The starting design is an 83-residue minibinder against a putative secreted protein from Flavobacteriaceae, annotated as a Por secretion system target.

Target sequence: MKKITLLAAAFAVSTFMNAQDVLSHSADNTFTDGGGVACASDPDETPGTGDESTSDNIWYRNYTPSDFGYTGDFNIEGANFFIQFSDFSGNNPTHDYTVRFYISSAAFPGGELTEIGSIALQTSVAEDEVLVEARLENAITLPATTEIIVAVDMPDAPETPDNYDVRVGINGAGQNEPTYLTSVDGCGITTPTPVASLGNFPNNNAVLDLVGSGSLALDSAIASQVSLYPNPVNDVLNVTVPSSIQIEGATMYNILGKGTQVEVSANNTINTSSLASGVYLLTINTNEGNITKKVVKQ

Starting binder sequence: MKFVEYMGLSIYFKKDGDKLLFFYLPDEDIEPSEDVSEDDLSQVGMLDLKTGTGSSFYTDTDEALSKKNISEVYDLVKDELDD

Predicted complex (target, then binder):
Amino acid sequence: MKKITLLAAAFAVSTFMNAQDVLSHSADNTFTDGGGVACASDPDETPGTGDESTSDNIWYRNYTPSDFGYTGDFNIEGANFFIQFSDFSGNNPTHDYTVRFYISSAAFPGGELTEIGSIALQTSVAEDEVLVEARLENAITLPATTEIIVAVDMPDAPETPDNYDVRVGINGAGQNEPTYLTSVDGCGITTPTPVASLGNFPNNNAVLDLVGSGSLALDSAIASQVSLYPNPVNDVLNVTVPSSIQIEGATMYNILGKGTQVEVSANNTINTSSLASGVYLLTINTNEGNITKKVVKQ
Amino acid sequence: MKFVEYMGLSIYFKKDGDKLLFFYLPDEDIEPSEDVSEDDLSQVGMLDLKTGTGSSFYTDTDEALSKKNISEVYDLVKDELDD
């Protein structure tokens, strides 16, 4: 699913065009109470006593930004996910955990993961059912063709007296790729494993999204319907787009690669009267992706 | 779904390929029987029959079988799995 944050009012105020994109395998961003799968901390050998804590659990999602239409580089900025937290102790304990970003030596889950970034966090029952927006201090830039793995790494929760259940929250909406889990100490699951394969959990859909930014390419069939005229141009360049396409901005590059943002009027025109004669590349940003065309200024 | 009595609980089990899945019935108002709907059961563990590895899971309740519980239940039911 492509997501482009459209800020029609902010487009008129271009200084706020720093919206983050959310890449998600979940059909929507809702929380479903009482779901989820987590491996248990060494449960009491007398079954039926309840109130056991969660063990080490890591939930994973994999994202290749080019599958979402991104081109060039993608900037990893963070992750969004739900927390589900049940405090059995009543003592309001806190849990330290880590969001991790990896690349893989082969198609996930078959490769060896190399951590490329992390975010140290703390949670408690106050964040039960809350969507957490975790953000890196510094974005990580990779080619959009890179398979990126985002994980929420929940260490073992204590047994009594401060016991609790902590896990990534789920929803009942569909997902287009699996949620993966490991739990080395809790379940002996040492390789990221689809949750659906662990039991009767076909709809166990962790909301765990990759947050970042990048450039989307305009679909080639739609791109062929974009035209610029006159070309060569004197003063006013007209841009024709299909009716489903909204222009959000444009940048004119000279032959040295220097880009200057240009204003696109409500009538899809660009004033080129101040440009020196020569050859330019015009990159047009739209709600459906970007396209670059050659412009000759007379 | 078949079940056995184990330490005061009715533990249901189902083979799914190379995995043996374990469930219990959390609703005290439902009488245990083989006719109990799978929708009323909560999974509490799994045994990988190829590796012998037991896994203790929380799902929609806070009940899970220990790895020792899983091993002991497996010993009770293993002769019934040939179907």

Every structure here is computed, and every verdict on binding comes from a predicted score for the interface, with nothing measured.

The binder lays its fifth strand along a target loop, with Ser56 and Tyr58 pairing backbone to backbone with target Ala40 and Ala38. Between them, binder Phe57 rests against a hydrophobic patch. On one flank, binder Gln43 reaches the target stretch from Leu198 to Phe201. On the other, binder Tyr6, Met7, Leu9 and Asn69 gather around target Pro47. Each step below alters the best design so far, called the parent, and is compared with it.

## Step 1: Phe57 to Gln

Binder Phe57, whose ring lies against target Cys39, Cys187 and Leu198, becomes glutamine.

The variant ranks far lower, and no reliable bound arrangement emerges. The likely reason is that a polar amide is a poor replacement for a broad, nonpolar ring among sulfur atoms and a leucine. The parent stays.

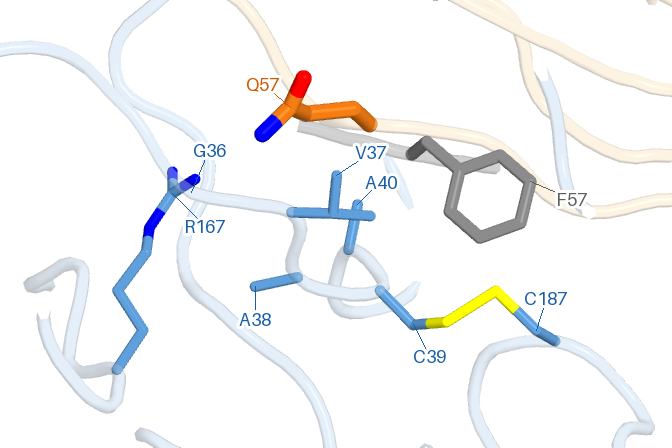
Phe57 to Gln, laid onto the parent's pose near target Cys39 and Cys187, with the old side chain gray, the new one orange and target residues blue. These views use one predicted model apiece and draw its polar contacts as dashes; only those that persist from model to model count as bonds in the text.

## Step 2: Ser56 to Pro

Proline replaces binder Ser56, which shares a backbone hydrogen bond with target Ala40 and touches target Pro43.

This is a large predicted gain, and the variant becomes the parent. Pro56 keeps those contacts and adds one with target Cys187. Elsewhere, binder Met46 meets target Leu198, and binder Glu63 bonds to the backbone of target Thr49. Proline restricts the backbone and offers a small nonpolar surface, either of which may help seat the strand in this particular parent.

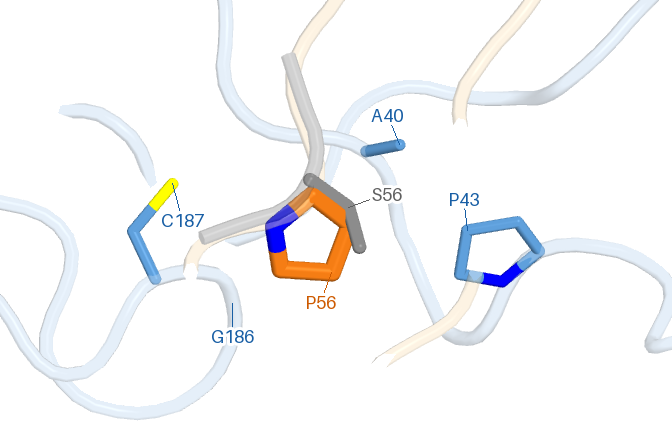
Ser56 to Pro, beside target Ala40, Pro43, Gly186 and Cys187.

## Step 3: Met7 to Leu and Lys68 to Met

Binder Met7, which leans on target Pro47, becomes leucine. Binder Lys68, which forms a salt bridge with target Glu45, becomes methionine.

Predicted binding is sharply reduced, and the binder cannot be placed with confidence, so neither substitution is kept. Methionine cannot form the salt bridge, and branched leucine may fit the proline less well than a flexible chain does. Either could be responsible.

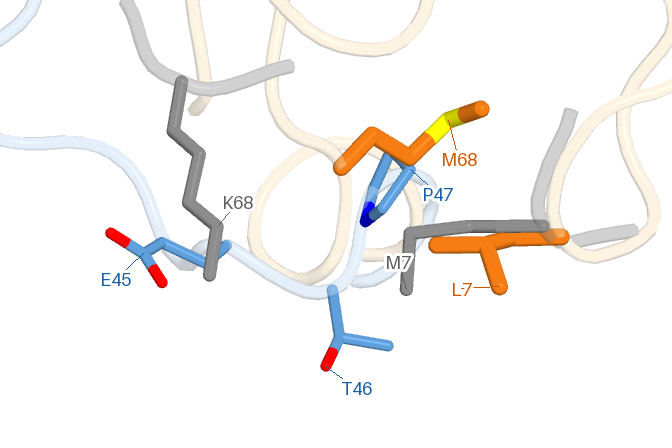
Met7 to Leu and Lys68 to Met, laid onto the parent's pose by target Glu45, Thr46 and Pro47.

## Step 4: Tyr58 to Leu and Thr59 to Ser

Both side chains shrink. Besides pairing with target Ala38, binder Tyr58 touches target Ala40, Glu52, Thr54 and Asp165, with hydrogen bonds to Asp165 and the Glu52 backbone. Binder Thr59 touches target Phe201 and bonds through its backbone to target Arg167.

The pair ranks higher and is carried forward. Leu58 retains the backbone pairing and the contacts with target Ala40 and Thr54, while Ser59 does what threonine did. Binder Phe57 trades target Val37 for Ile189, and binder Met46 leaves target Leu198. The tyrosine's side-chain hydrogen bonds appear dispensable. Smaller residues may let the strand settle more comfortably, though neither substitution can be credited alone.

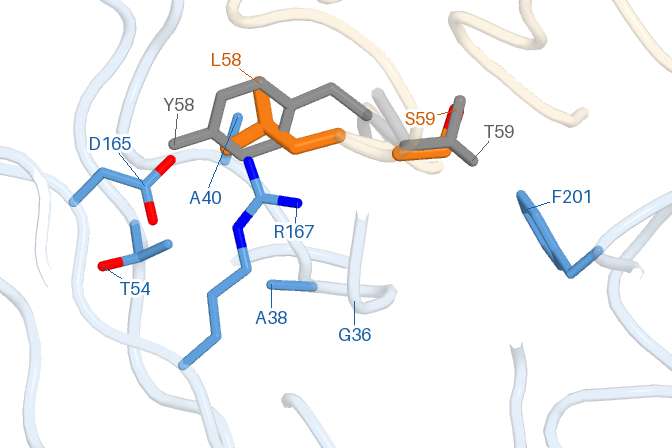
Tyr58 to Leu and Thr59 to Ser, with target Ala38, Ala40, Thr54, Asp165, Arg167 and Phe201.

## Step 5: Asp62 to Arg and Glu63 to Met

Two acidic residues in a binder loop are replaced. Asp62 touches target Gly50, Asp51 and Phe88, and Glu63 lies on target Gly48. Both form hydrogen bonds with the target backbone, but they also sit near like charges, target Asp51 and Glu52 respectively.

Predicted binding is improved, making this the new parent. Arg62 rests on target Phe88, and Met63 covers target Pro47 and Gly48. Among other shifts, binder Met7, Met46 and Thr53 pick up target Thr46, Leu198 and Gly188 respectively. Relief of charge repulsion, together with added nonpolar contact, plausibly outweighs the lost hydrogen bonds. How the benefit divides between the substitutions is unknown.

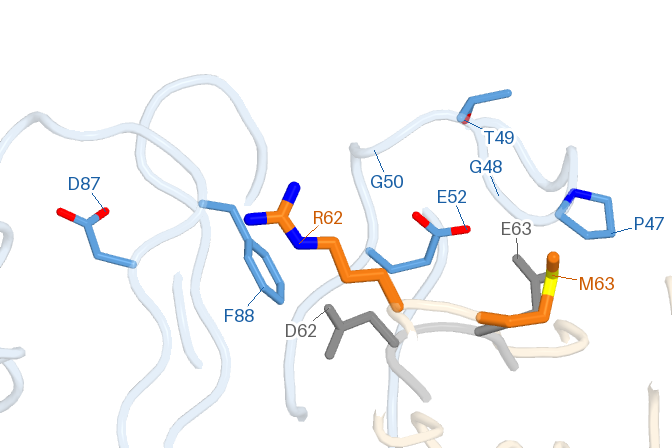
Asp62 to Arg and Glu63 to Met, near target Pro47, Gly48, Glu52 and Phe88.

## Step 6: Leu9 to Met

On the binder's second strand, Leu9 touches target Pro47. It becomes the longer, unbranched methionine.

Predicted binding is essentially unchanged, and the parent keeps leucine. Met9 touches the same proline, suggesting that either side chain supplies enough nonpolar surface here.

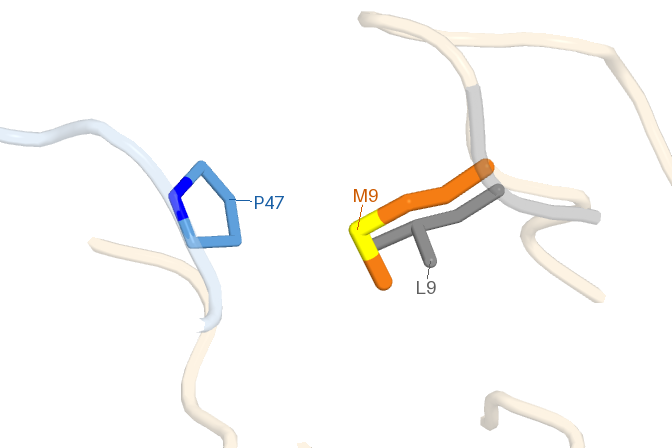
Leu9 to Met, next to target Pro47.

## Step 7: Pro56 to Ser

Binder Pro56 returns to serine. In the current parent, it pairs with the backbone of target Ala40 and nestles against that residue and target Cys187.

The reversal is predicted to be harmless, but with no gain the parent retains proline. Ser56 keeps the pairing and adds a backbone hydrogen bond with target Gly186, while binder Lys67 takes up contact with target Cys187. These may compensate for the missing ring. Proline's large advantage in step 2 seems to depend on the surrounding sequence, which has since changed.

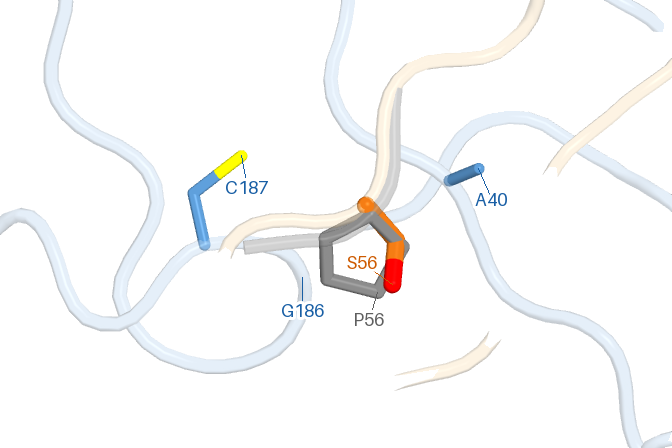
Pro56 to Ser, with target Ala40, Gly186 and Cys187.

## Step 8: Gln43 to Asn and Ser55 to Pro

Binder Gln43 hydrogen-bonds to the backbone of target Leu198 and Asn200 and touches target Phe201. Binder Ser55 sits against target Cys187 and bonds to its backbone. They become asparagine and proline.

By the score, the result is far inferior, and it is dropped without yielding a trustworthy pose. Asparagine may be too short to reach the target backbone, and proline has neither a hydroxyl nor a backbone NH to donate a hydrogen bond. Both changes could contribute.

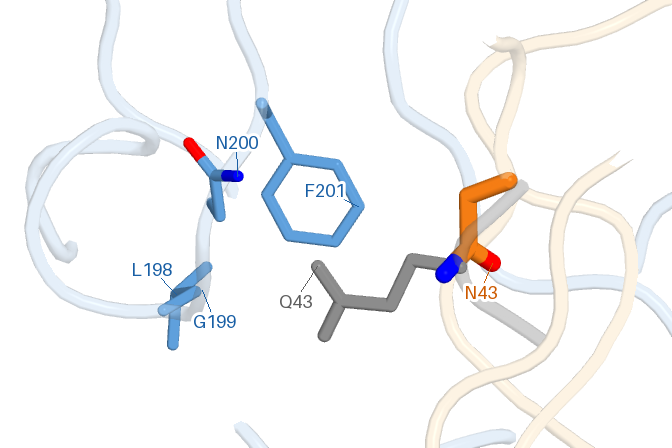
Gln43 to Asn, by target Leu198, Gly199, Asn200 and Phe201.

## Step 9: Glu38 to Asp

Binder Glu38, a loop residue that only grazes target Asn200, is shortened by one carbon and keeps its charge.

The variant ranks lower and is set aside. Asp38 has no consistent contact with the target. Binder Met7, Pro56 and Leu58 lose their packing against target Thr46, Ala40 and Phe88 respectively, although binder Lys68 gains a salt bridge with target Glu45. These scattered shifts do not clearly explain the loss.

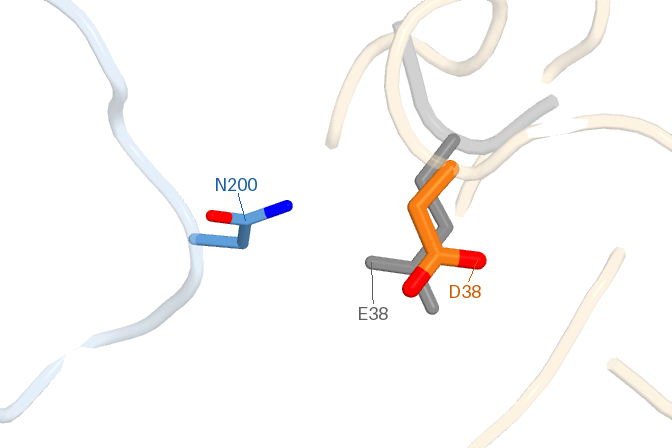
Glu38 to Asp, near target Asn200.

## Step 10: Asp60 to Gly and Arg62 to Leu

In the loop after the binder's fifth strand, Asp60 brushes target Gly34 and Gly35, while Arg62 lies against target Phe88. Glycine and leucine take their places.

A large predicted loss follows, so the parent stands. Gly60 still skims target Gly34, and Leu62 still meets target Phe88, but binder Met46, Thr53 and Pro56 lose some packing. Glycine may loosen the loop, or removing arginine's charge may be costly beside an acidic target surface. The local contacts do not settle the matter.

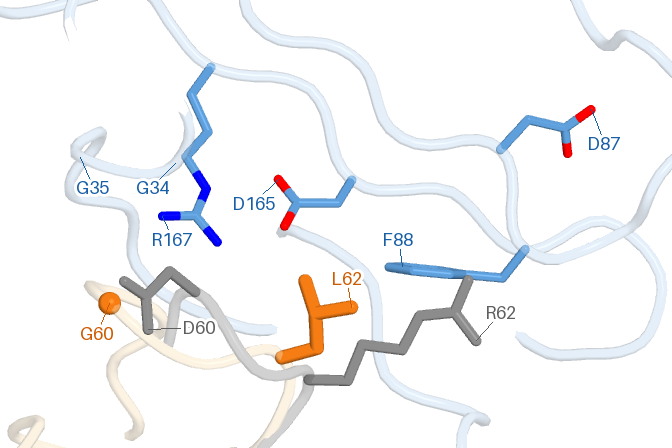
Asp60 to Gly and Arg62 to Leu, with target Gly34, Gly35, Asp87, Phe88 and Asp165.

## Step 11: Gln43 to Leu and Ser66 to Lys

Leucine replaces binder Gln43, whose amide bonds to the backbone of target Leu198 and Asn200. Lysine replaces binder Ser66, which touches target Glu45.

The combination is predicted to be very harmful and is discarded. Leu43 stays against target Phe201, but its side chain cannot form hydrogen bonds. Lys66 makes salt bridges with target Asp42 and Glu52. One reading is that these charge pairs cannot make up for glutamine's hold on the backbone, although lysine could carry a cost of its own.

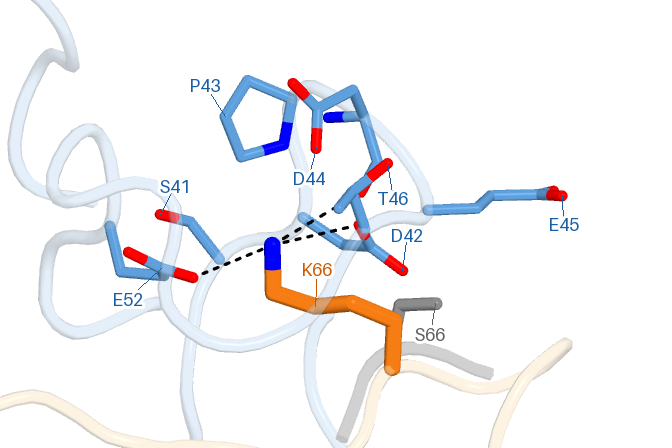
Ser66 to Lys, among target Asp42, Glu45 and Glu52.

## Step 12: Gln43 to Asn and Lys67 to Arg

Binder Gln43, which spans target Leu198 to Phe201, again becomes asparagine. This time arginine also replaces Lys67, a binder helix residue that bonds to the backbone of target Asp185.

Predicted binding is reduced, and the parent is retained. Arg67 keeps its bond and adds another to the backbone of target Gly186. Asn43 touches target Phe201 but loses glutamine's hydrogen bonds. Every variant lacking Gln43 has ranked lower, which suggests that both its reach and its amide matter, though each carried a second substitution.

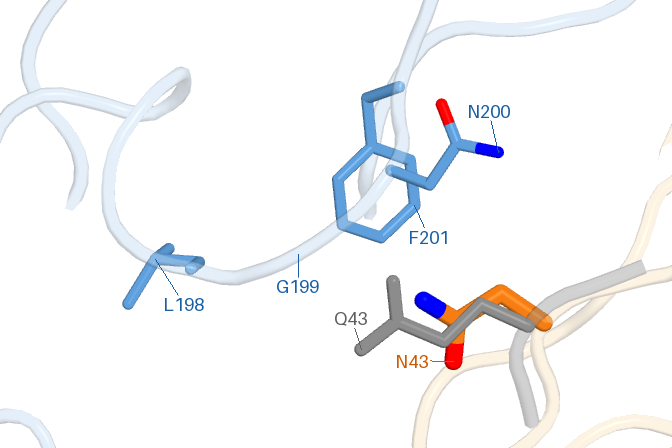
Gln43 to Asn, alongside target Leu198, Asn200 and Phe201.

## Step 13: Phe23 to Leu and Ser66 to Pro

Phe23, on the binder's third strand, rests against target Asn200 and becomes leucine. Binder Ser66, next to target Glu45, becomes proline.

This design is inferior by the score and goes no further. Leu23 makes no lasting contact with the target, while Pro66 touches target Asp42, Glu45 and Pro47. Losing the ring's reach is a plausible cause, but proline may also bend its loop unfavorably.

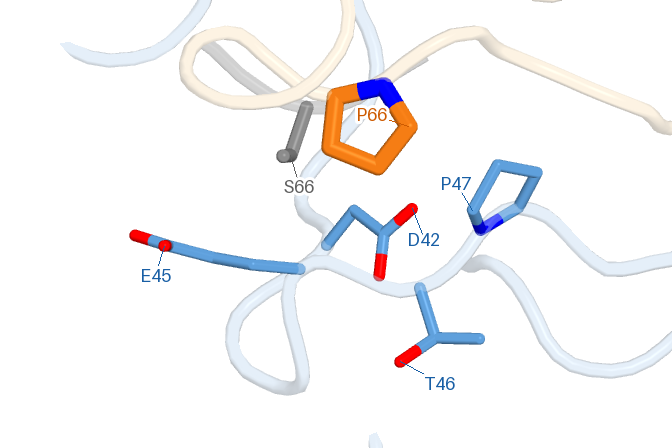
Ser66 to Pro, beside target Asp42, Glu45, Thr46 and Pro47.

## Step 14: Leu9 to Phe and Phe57 to Leu

Two binder positions swap residue types. Leu9 touches target Pro47, and Phe57 sits among target Val37, Cys39, Cys187, Leu198 and Phe201.

The swap ranks below the parent and is not adopted. Phe9 still meets target Pro47, but Leu57 makes only glancing contact with the hydrophobic patch. Together with step 1, this suggests that position 57 needs bulk as well as nonpolar character, though an effect of Phe9 cannot be excluded.

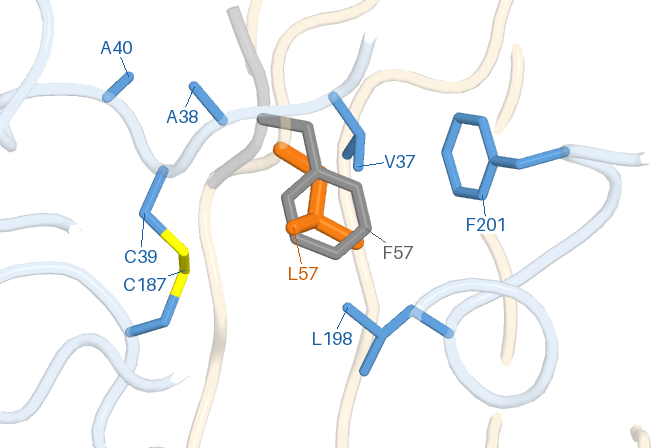
Phe57 to Leu, facing target Val37, Cys39, Cys187, Leu198 and Phe201.

## Step 15: Asp60 to Asn

Binder Asp60, in light contact with target Gly34 and Gly35, becomes its uncharged counterpart.

The substitution is predicted to be harmful, so aspartate stays. Asn60 sits more firmly on target Gly34, while contacts elsewhere are both gained and lost, leaving no clear explanation. Since the Gly60 variant also ranked lower, aspartate may help through its charge or by shaping the loop.

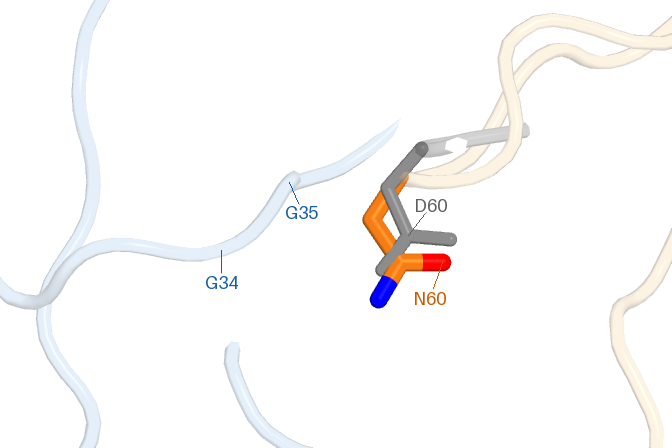
Asp60 to Asn, next to target Gly34 and Gly35.

## What this target wants

The best design is the one from step 5, which ranks far higher than the start. It carries Ser56 to Pro, Tyr58 to Leu, Thr59 to Ser, Asp62 to Arg and Glu63 to Met, and its interface is predicted with confidence.

Final binder sequence: MKFVEYMGLSIYFKKDGDKLLFFYLPDEDIEPSEDVSEDDLSQVGMLDLKTGTGSPFLSDTRMALSKKNISEVYDLVKDELDD

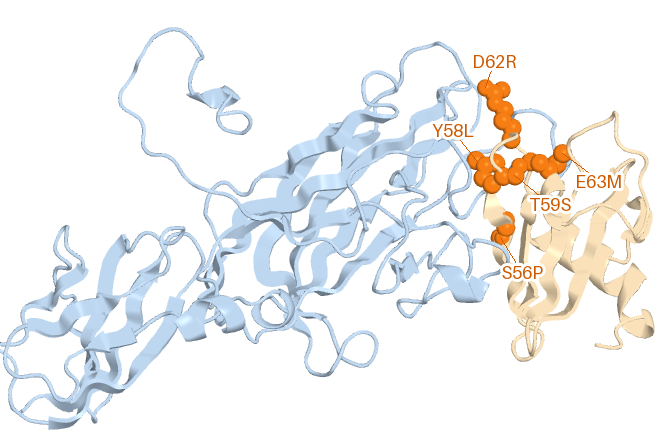
The whole final complex, with the target pale blue, the binder pale orange and the side chains that differ from the start as orange spheres.

The predictions favor a binder strand that pairs with the backbone of target Ala38 and Ala40 and presents a large aromatic residue, Phe57, to the patch around target Cys39, Cys187 and Leu198. Next to it, they prefer Leu58 and Ser59 as a pair over tyrosine and threonine. Proline suits binder position 56, although serine does about as well in the final setting.

On the flanks, they favor a long polar side chain, binder Gln43, reaching the backbone of target Leu198 and Asn200. They also favor nonpolar cover for target Pro47, with leucine or methionine at binder position 9. Beside the target's acidic loop, binder Arg62 and Met63 together are preferred to two acidic residues.

The clearest things to avoid are glutamine at binder position 57 and even conservative changes to Glu38 or Asp60, despite their faint contacts. Paired substitutions also argue, less directly, against leucine at position 57 and for keeping binder Met7, Phe23, Gln43, Ser55 and Lys68. New salt bridges or hydrogen bonds nearby did not rescue predicted binding in designs that gave up Gln43.